# Substitutions in a minibinder against GroES

The target is the protein GroES from vascular plants (Tracheophyta).

Target sequence: MASIASRFTPLLDRVLVEKLVPPAKSVGGVLLPETQKHINAGTVVAVGQGVYNTDGEIVPNLCKVGDKVLLPDWGGVEIKLEDKSYEVFRDKSILAIMSDFE

Starting binder sequence: SEIIEAMEELVRKYREGESFEREISKIAGEKARVYLDFYEYELTVIVRRRDTGELLAILRAIIEEGSEEQAEDFFEVLLSLLKAIEDALNQ

Predicted complex (target, then binder):
């Protein structure tokens, strides 16, 4: 309830993404190197307010809480909290917002 | 400040290809310990609860040689996380 992740607020144009980690079912299944190769994706759990433009207006981030997003392979800050994996990226670095999954 | 001193030391070690470990307990109040390890362009920070040793968080980033923006992003995230941890531990 009062979890650390819920108290985390990204600043400016940063977004916090809970990563979709492919299941590592090596115990009951075959190890699948291609599956572990790296679809870096997740669900946005927090967003910053955006950045100010030259007119003093806030340009809000494109991502919204709840969005499913495709992430780059590197360049983010990886965070492991409470047995969950997150990554912080700048909004502009998000590769795609994917609404087809819901 | 302790964070600035740690950042300066980290930048120096990054340029020299070294790793180090440092505890910065005052930044997270007195209830958490922070350990840093920077090796081969990978910066790892581990945050543990001081009284129990419970692992609270691990932060990791690859910071390419000469990329001050990547380093700044990491430390801004680290500061935000430490504040969130302090708030959670203190209510």
């Amino acid at each position: 309830m009062a979890s650390i992740a819920s108290r985390f607020t990204p600043l400016l144009d940063r977004v916090l993404v809970e990563k979709l980690v492919p299941p590592a079912k090596s115990v009951g299944g075959v190890l699948l190197p291609e599956t572990q190769k790296h679809i870096n994706a997740g669900t946005v759990v927090a967003v910053g307010q955006g950045v100010y433009n030259t007119d003093g207006e806030i340009v809000p981030n494109l991502c919204k809480v709840g969005d499913k997003v495709l992430l780059p392979d590197w360049g983010g800050v990886e965070i492991k909290l409470e047995d969950k994996s997150y990554e912080v990226f700048r909004d502009k670095s998000i590769l795609a917002i994917m609404s087809d999954f819901e | 400040s302790e964070i600035i001193e740690a950042m300066e030391e980290l930048v120096r070690k990054y340029r020299e290809g070294e790793s180090f470990e440092r505890e910065i307990s005052k930044i997270a109040g007195e209830k958490a310990r922070v350990y840093l390890d920077f090796y081969e362009y990978e910066l790892t920070v581990i945050v543990r609860r001081r009284d129990t040793g419970e692992l609270l968080a691990i932060l990791r980033a690859i910071i390419e040689e000469g990329s001050e923006e990547q380093a700044e992003d990491f430390f801004e995230v680290l500061l935000s996380l430490l504040k969130a941890i302090e708030d959670a531990l203190n209510q």

Every structure and binding effect described here is a computed prediction, not a measurement.

## 1. Ser80Asp

Following Ser80Asp, the complex is predicted to be less stable. Ser80, on the binder's third helix, rests against target Phe8, and the aspartate variant has no reliable placement on the target. A carboxylate is costly to strip of water, and an aromatic ring probably offers little in return. The starting sequence remains the working design.

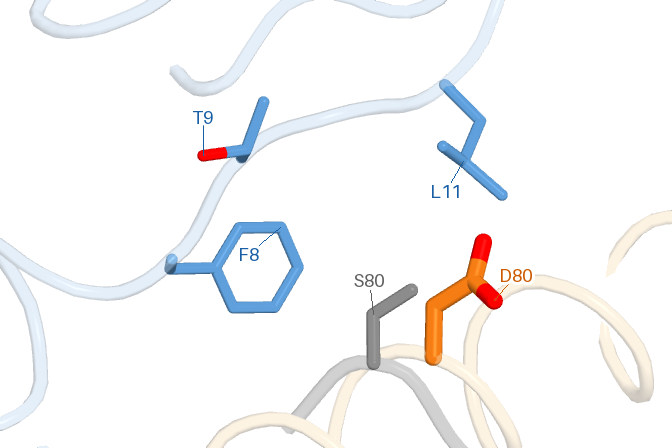
Ser80Asp overlaid on the earlier pose, with the old side chain gray, the new one orange, and target Phe8, Thr9 and Leu11 blue. Here and below, any dashes link polar atoms that lie close in one sampled model; the text goes by what most predictions agree on, which may be fewer bonds.

## 2. Arg60Met and Val77Tyr

With Arg60Met and Val77Tyr, the binder is predicted to bind far more weakly than the working design. Arg60, on the binder's third strand, makes a backbone hydrogen bond and a salt bridge with target Glu78. Binder Val77, on helix 3, nestles among target Phe8, Val77, Ile79 and Val88.

The variant yields no convincing complex. Methionine cannot keep the salt bridge, and tyrosine may be too large for that hydrophobic patch, but their effects cannot be separated. Neither is kept.

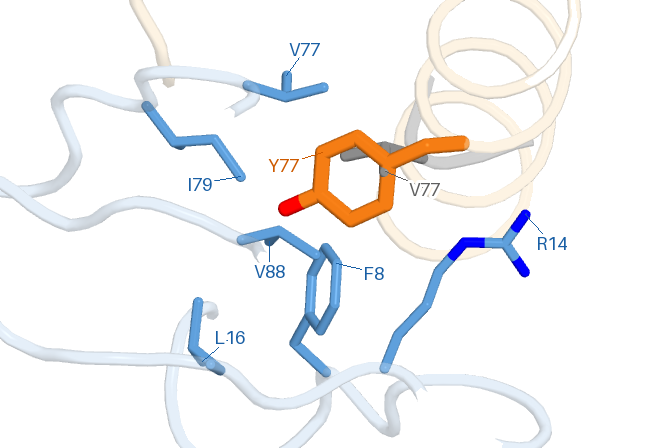
Val77Tyr overlaid on the earlier pose, among target Phe8, Val77, Ile79 and Val88.

## 3. Ala84Trp

Predicted binding strength for the Ala84Trp variant is lower than for the working design. Binder Ala84 lies on helix 3 with its methyl group against target Arg7 and Phe8. With tryptophan there, the binding geometry becomes uncertain. I suspect the helix passes too close to the target to admit an indole ring. Alanine stays.

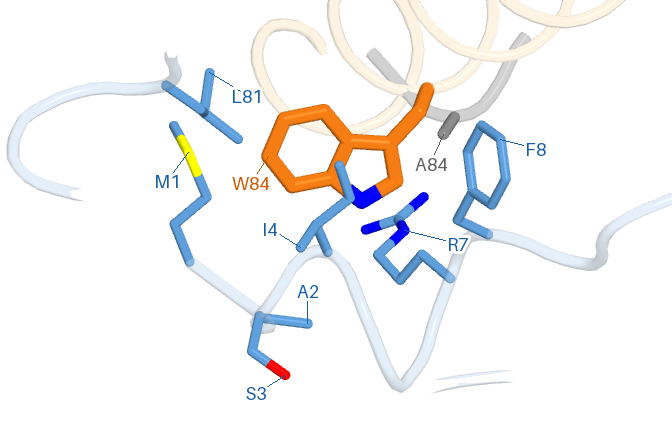
Ala84Trp with target Ile4, Arg7, Phe8 and Leu81.

## 4. Leu59Lys and Ala88Ser

If I had to sum up the prediction for Leu59Lys with Ala88Ser, it would be much worse. Binder Leu59, on strand 3, grazes target Val77, Glu78 and Ile79, while Ala88, late in helix 3, brushes target Ala2, Ile4 and Arg7. The variant cannot be placed dependably. A charge beside the target strand's hydrophobic side chains is a plausible cause, though serine may contribute. Both are dropped.

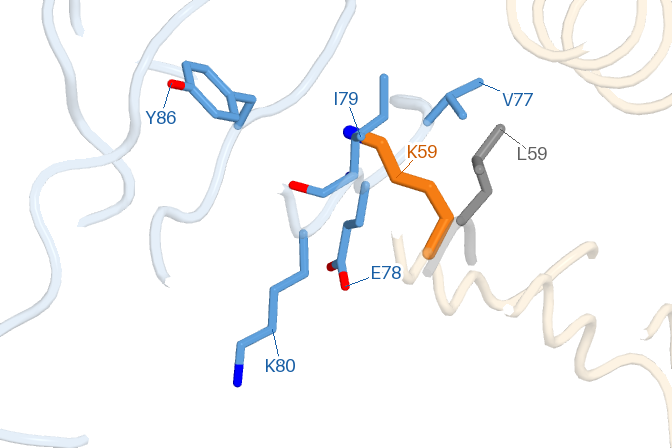
Leu59Lys overlaid on the earlier pose, beside target Val77, Glu78, Ile79 and Lys80.

## 5. Asp73Trp

Following Asp73Trp, the modelled complex is about equally stable. Asp73, on binder helix 3, forms salt bridges with target Arg14 and Arg90. Tryptophan instead lies against both arginines and target Val77, Val88 and Phe89. Elsewhere, binder Glu69 pairs with Arg90 and binder Leu81 reaches target Ile79, while binder Glu64 leaves target Trp74. The new contacts appear to repay the lost ones and no more, so Asp73 is retained.

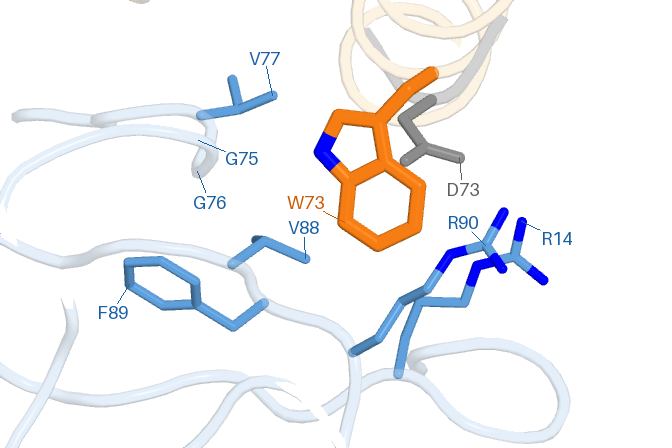
Asp73Trp with target Arg14, Val77, Val88, Phe89 and Arg90.

## 6. Gln70Trp and Ala84Trp

Carrying Gln70Trp and Ala84Trp, the binder is expected to bind far more weakly than the working design. Both sites are on helix 3, where Gln70 only skims target Trp74 and Ala84 meets target Arg7 and Phe8. No trustworthy arrangement emerges. Ala84Trp alone costs less, which suggests that the tryptophan at 70 adds a penalty, at least in this pairing. The pair is set aside.

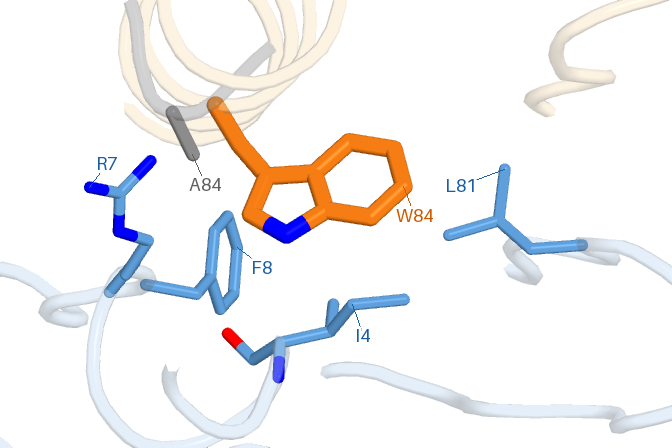
Ala84Trp in the double variant, with target Ile4, Arg7, Phe8 and Leu81.

## 7. Glu76Ser

Computed binding strength for the Glu76Ser variant is far higher than for the working design. Glu76, on binder helix 3, forms a salt bridge with target Arg14. Serine hydrogen-bonds to that arginine and sits snugly against it, and binder Leu59 now settles onto target Val77.

Why would giving up a salt bridge help? Binder Asp73 already pairs with Arg14, so a long, flexible acid nearby may add more crowding and repulsion than attraction. This variant becomes the working design.

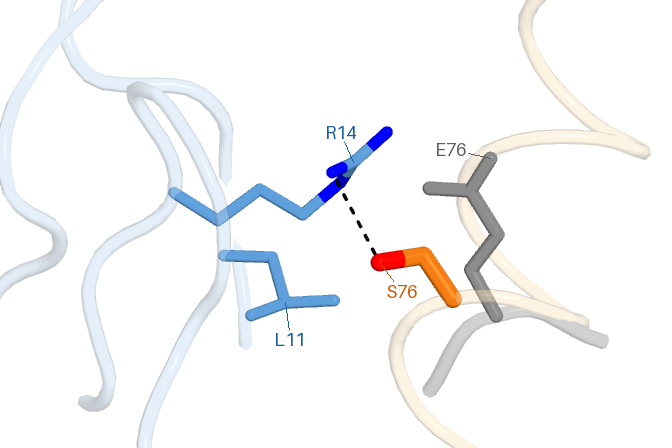
Glu76Ser with target Leu11 and Arg14.

## 8. Glu64Lys and Leu81Lys

In short, Glu64Lys with Leu81Lys is predicted to be much worse. Glu64, in a binder loop, leans on target Trp74, and binder Leu81, on helix 3, contacts Phe8 and the target's own Leu81. The double lysine variant has no well-defined bound position. Burying a charge at position 81 seems the likelier problem, but the charge reversal at 64 is not tested alone. Neither goes forward.

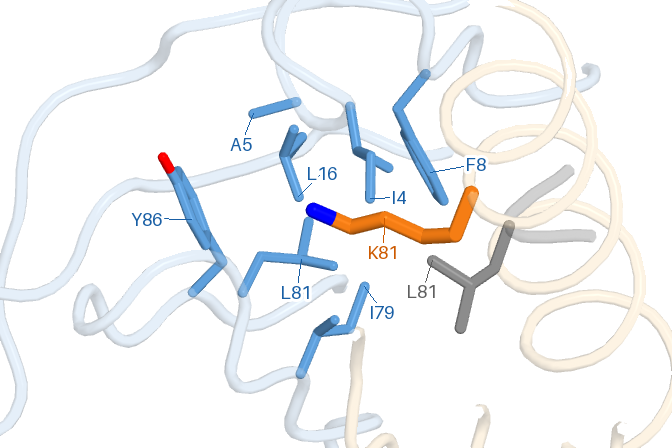
Leu81Lys overlaid on the earlier pose, among target Ile4, Phe8, Ile79 and Leu81.

## 9. Asp73Glu

Following Asp73Glu, the predicted complex is less stable. Glutamate keeps the salt bridges to target Arg14 and Arg90, but contacts loosen further along helix 3. Binder Ser76 loses its packing with Arg14, binder Val77 parts from target Ile79, and binder Ser80 loses a hydrogen bond to the backbone of target Thr9. Perhaps holding the same bridges with a longer side chain nudges the helix out of place. Aspartate stays.

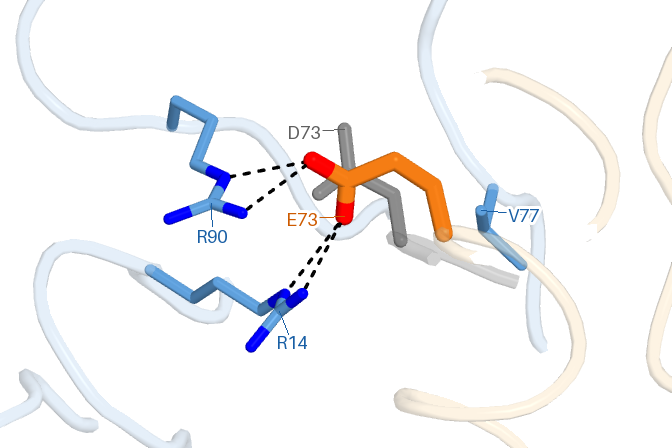
Asp73Glu with target Arg14, Val77 and Arg90.

## 10. Val77Ala

With Val77Ala, the binder is predicted to bind more strongly than the working design. The valine on helix 3 touches target Phe8, Val77, Ile79 and Val88, whereas alanine keeps only target Val77, so the contacts alone do not explain the gain. Alanine suits a helix better than β-branched valine and may also relieve a tight fit, consistent with the poor showing of the pair containing Val77Tyr. Val77Ala joins Glu76Ser in the working design.

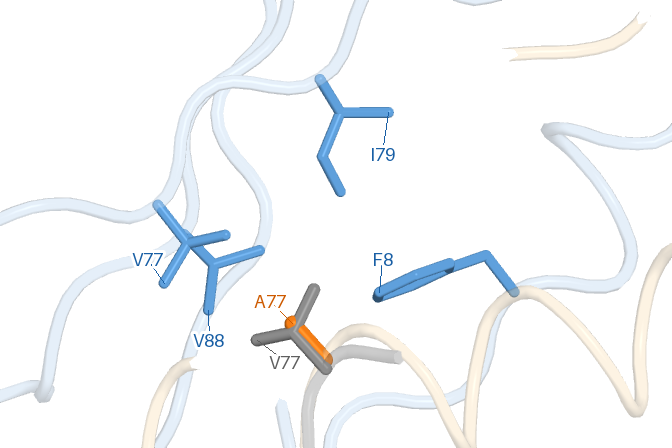
Binder Val77Ala with target Phe8, Val77, Ile79 and Val88.

## 11. Arg60Leu and Ala84Leu

Modelled binding strength for the Arg60Leu and Ala84Leu variant is far lower than for the working design. At this stage binder Arg60 holds target Glu78 through a backbone hydrogen bond, which leucine could in principle preserve, and binder Ala84 still abuts target Arg7 and Phe8. No credible binding mode is found. Crowding at 84 would echo Ala84Trp, although removing a positive charge near Glu78 may matter too. Both are discarded.

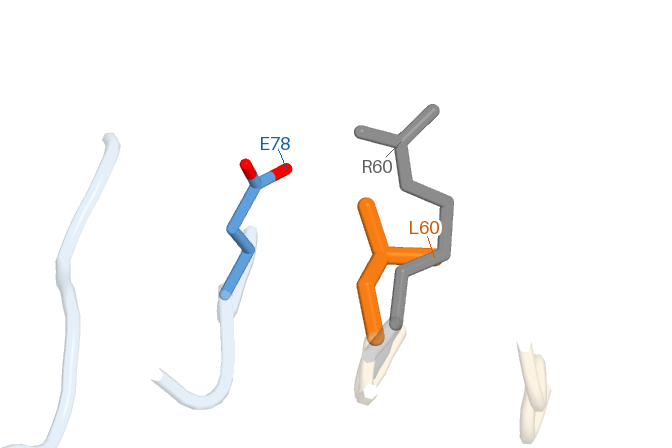
Arg60Leu overlaid on the earlier pose, beside target Glu78.

## 12. Asp87Glu

In a word, the prediction for Asp87Glu is neutral. Near the end of binder helix 3, either acid makes only glancing contact with target Arg7. Binder Glu72 gains a salt bridge to target Arg90, and binder Asp73 packs against that arginine, without a net benefit. Position 87 seems peripheral enough for an extra methylene to matter little. The working design keeps Asp87.

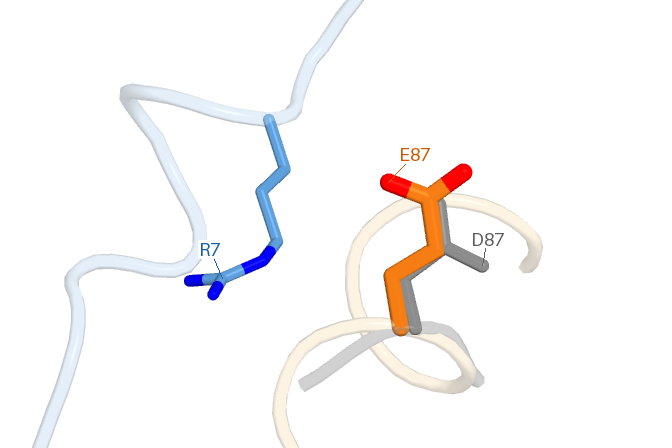
Asp87Glu with target Arg7.

## 13. Ala84Asp

Following Ala84Asp, the complex is computed to be far less stable. One might expect an acid here to pair with target Arg7, but binder Ala84 also lies against target Phe8, and the variant finds no reliable fit. Taken with the tryptophan and leucine variants, this suggests a close approach that accepts neither bulk nor a negative charge. Alanine is retained.

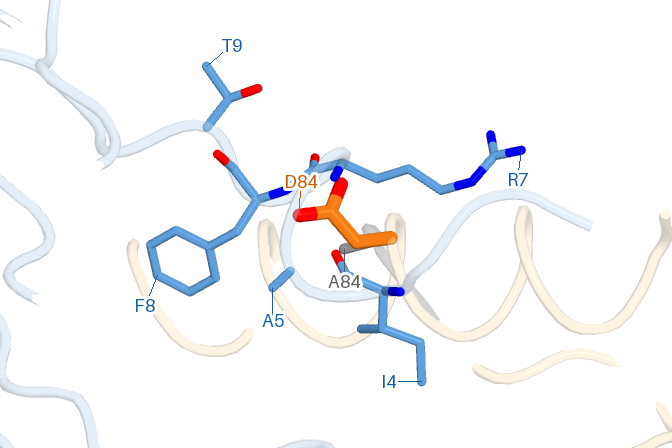
Ala84Asp overlaid on the earlier pose, near target Ile4, Arg7, Phe8 and Thr9.

## 14. Leu59Arg

The Leu59Arg binder is expected to bind far more weakly than the working design. Leu59, on strand 3, by now rests on target Val77 and Ile79, and with arginine the bound arrangement is unresolved. This time position 59 changes alone, supporting the idea raised by Leu59Lys that this hydrophobic face of the target strand is a poor home for a long, charged side chain. Leucine stays.

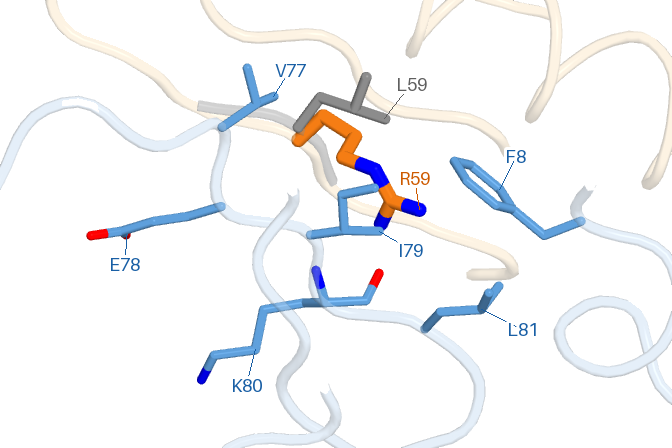
Leu59Arg overlaid on the earlier pose, with target Phe8, Val77, Ile79 and Leu81.

## 15. Asp73Glu and Ala88Thr

Predicted binding strength for Asp73Glu with Ala88Thr is far lower than for the working design. Binder Asp73 bridges target Arg14 and Arg90, while binder Ala88 lightly brushes the target's N-terminal residues. The variant's placement is too uncertain to read new contacts. Asp73Glu is unfavorable alone, but the working design has since changed, so the larger loss cannot simply be assigned to threonine. Neither is adopted.

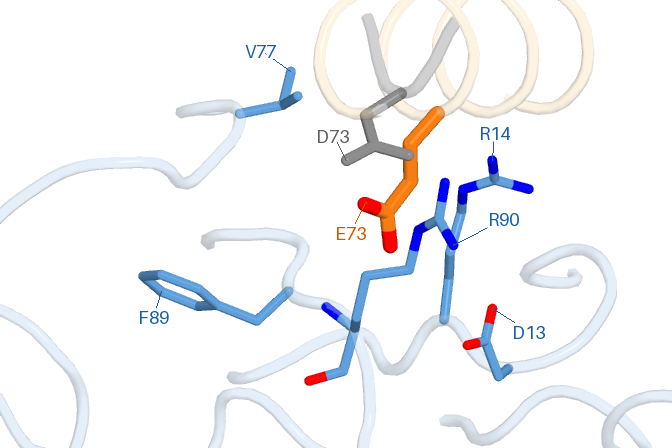
Asp73Glu overlaid on the earlier pose, with target Arg14, Val77 and Arg90.

## 16. Phe74Leu

My one-word summary of the prediction for Phe74Leu is worse. Phe74, on binder helix 3, hardly reaches target Val77, whereas leucine packs against it. Binder Glu69 also gains salt bridges to target Arg90 and Lys92, but binder Leu81 loses target Leu81. These contacts do not clearly account for the decline; the ring may help support the binder's own fold. Phe74 remains.

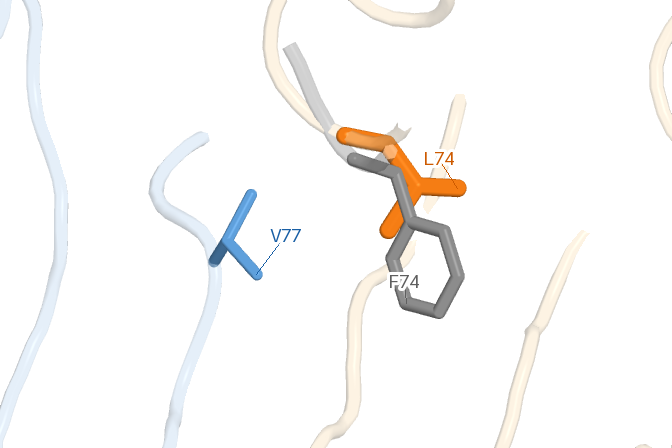
Phe74Leu with target Val77.

## 17. Ala32Thr and Ser76Val

Following Ala32Thr and Ser76Val, the modelled complex is about as stable as before. Position 32, on binder strand 1, has no persistent target contact with either residue. Val76 gives up serine's hydrogen bond but lies against target Arg14 and Leu11. Binder Glu69 gains a salt bridge to target Arg90 as binder Glu72 loses one to Arg14.

Unless the substitutions offset each other, being compact and uncharged seems to matter more at 76 than hydrogen bonding. The working design is unchanged.

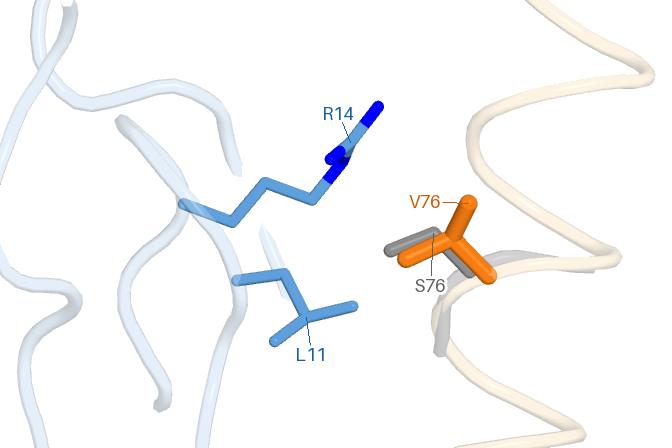
Ser76Val with target Leu11 and Arg14.

## 18. Ile3Leu and Ala6Lys

With Ile3Leu and Ala6Lys, the binder is predicted to bind more strongly than the working design. Neither helix 1 position has a lasting target contact beforehand. Now Leu3 meets target Leu11 and neighboring binder Ile4 meets target Leu12, while Lys6 remains unengaged. Binder Glu69 packs and pairs with target Arg90, and binder Ser76 loses its hydrogen bond to target Arg14.

Leucine's different branching may extend the hydrophobic interface onto this target loop, but an indirect contribution from lysine cannot be excluded. Both are carried forward.

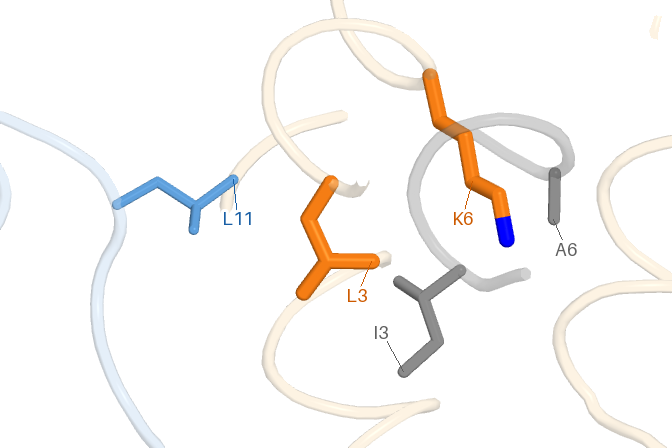
Ile3Leu and Ala6Lys with target Leu11, the old binder overlaid on the new pose.

## 19. Ala88Tyr

Computed binding strength for the Ala88Tyr variant is roughly level with the working design. Binder Ala88 only skirts target Met1, Ala2, Ile4 and Arg7. Tyrosine makes firmer contact, with target Ser3 and Ile4, while binder Glu72 loses its salt bridge to target Arg14. There appears to be room for a ring here, but packing against a possibly mobile terminus may earn little. Ala88 is kept.

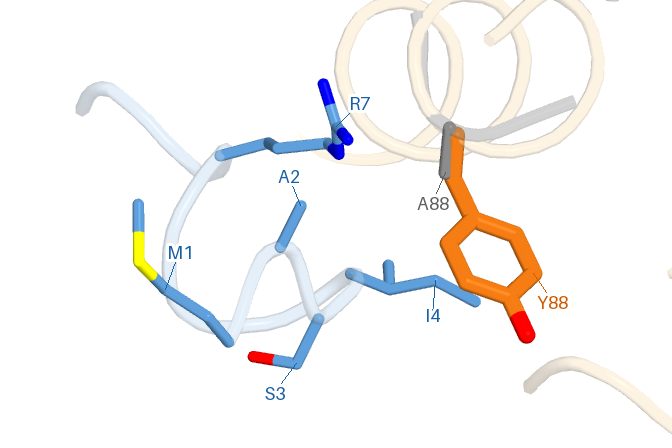
Ala88Tyr with target Met1, Ala2, Ser3, Ile4 and Arg7.

## The resulting design

The best design overall is variant 18, which carries Ile3Leu, Ala6Lys, Glu76Ser and Val77Ala. It is predicted to bind far better than the start, with a confidently modelled interface.

Its sequence: SELIEKMEELVRKYREGESFEREISKIAGEKARVYLDFYEYELTVIVRRRDTGELLAILRAIIEEGSEEQAEDFFSALLSLLKAIEDALNQ

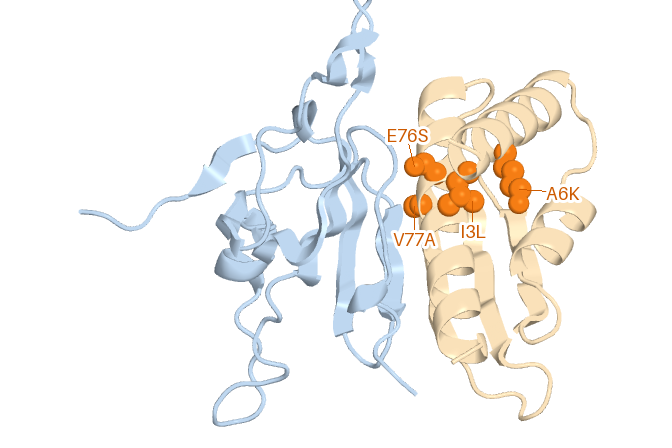
The whole final complex, with the target pale blue, the binder pale orange, and side chains that differ from the start as orange spheres.

## What this target wants from a binder

The predictions favor a binder strand paired with the target's strand, through backbone hydrogen bonds from Ile58 and Arg60 to target Lys80 and Glu78. Beside these bonds they favor nonpolar side chains, with binder Leu59 on target Val77 and Ile79, and binder Ala61 on that same valine.

Along helix 3, they favor small residues where the approach seems closest: serine or perhaps valine at 76 against target Arg14, alanine at 77 against target Val77 and Val88, serine at 80 against target Phe8 and the Thr9 backbone, and alanine at 84 against target Arg7 and Phe8. Larger hydrophobic residues flank them, with binder Leu81 on target Phe8 and Leu81, and binder Ile85 on target Ile4. Phenylalanine is preferred to leucine at 74. From helix 1, binder Leu3 and Ile4 cover target Leu11 and Leu12.

The favored charges are binder Glu69, Glu72 and Asp73, gathered around target Arg14 and Arg90, although tryptophan does about as well at 73. The predictions argue against glutamate at 73 or 76, aspartate at 80 or 84, bulk at 84 and positive charge at 59. Paired substitutions also cast doubt on tyrosine at 77 and lysine at 81. At the rim, glutamate at 87 and tyrosine at 88 are tolerated but bring no predicted gain.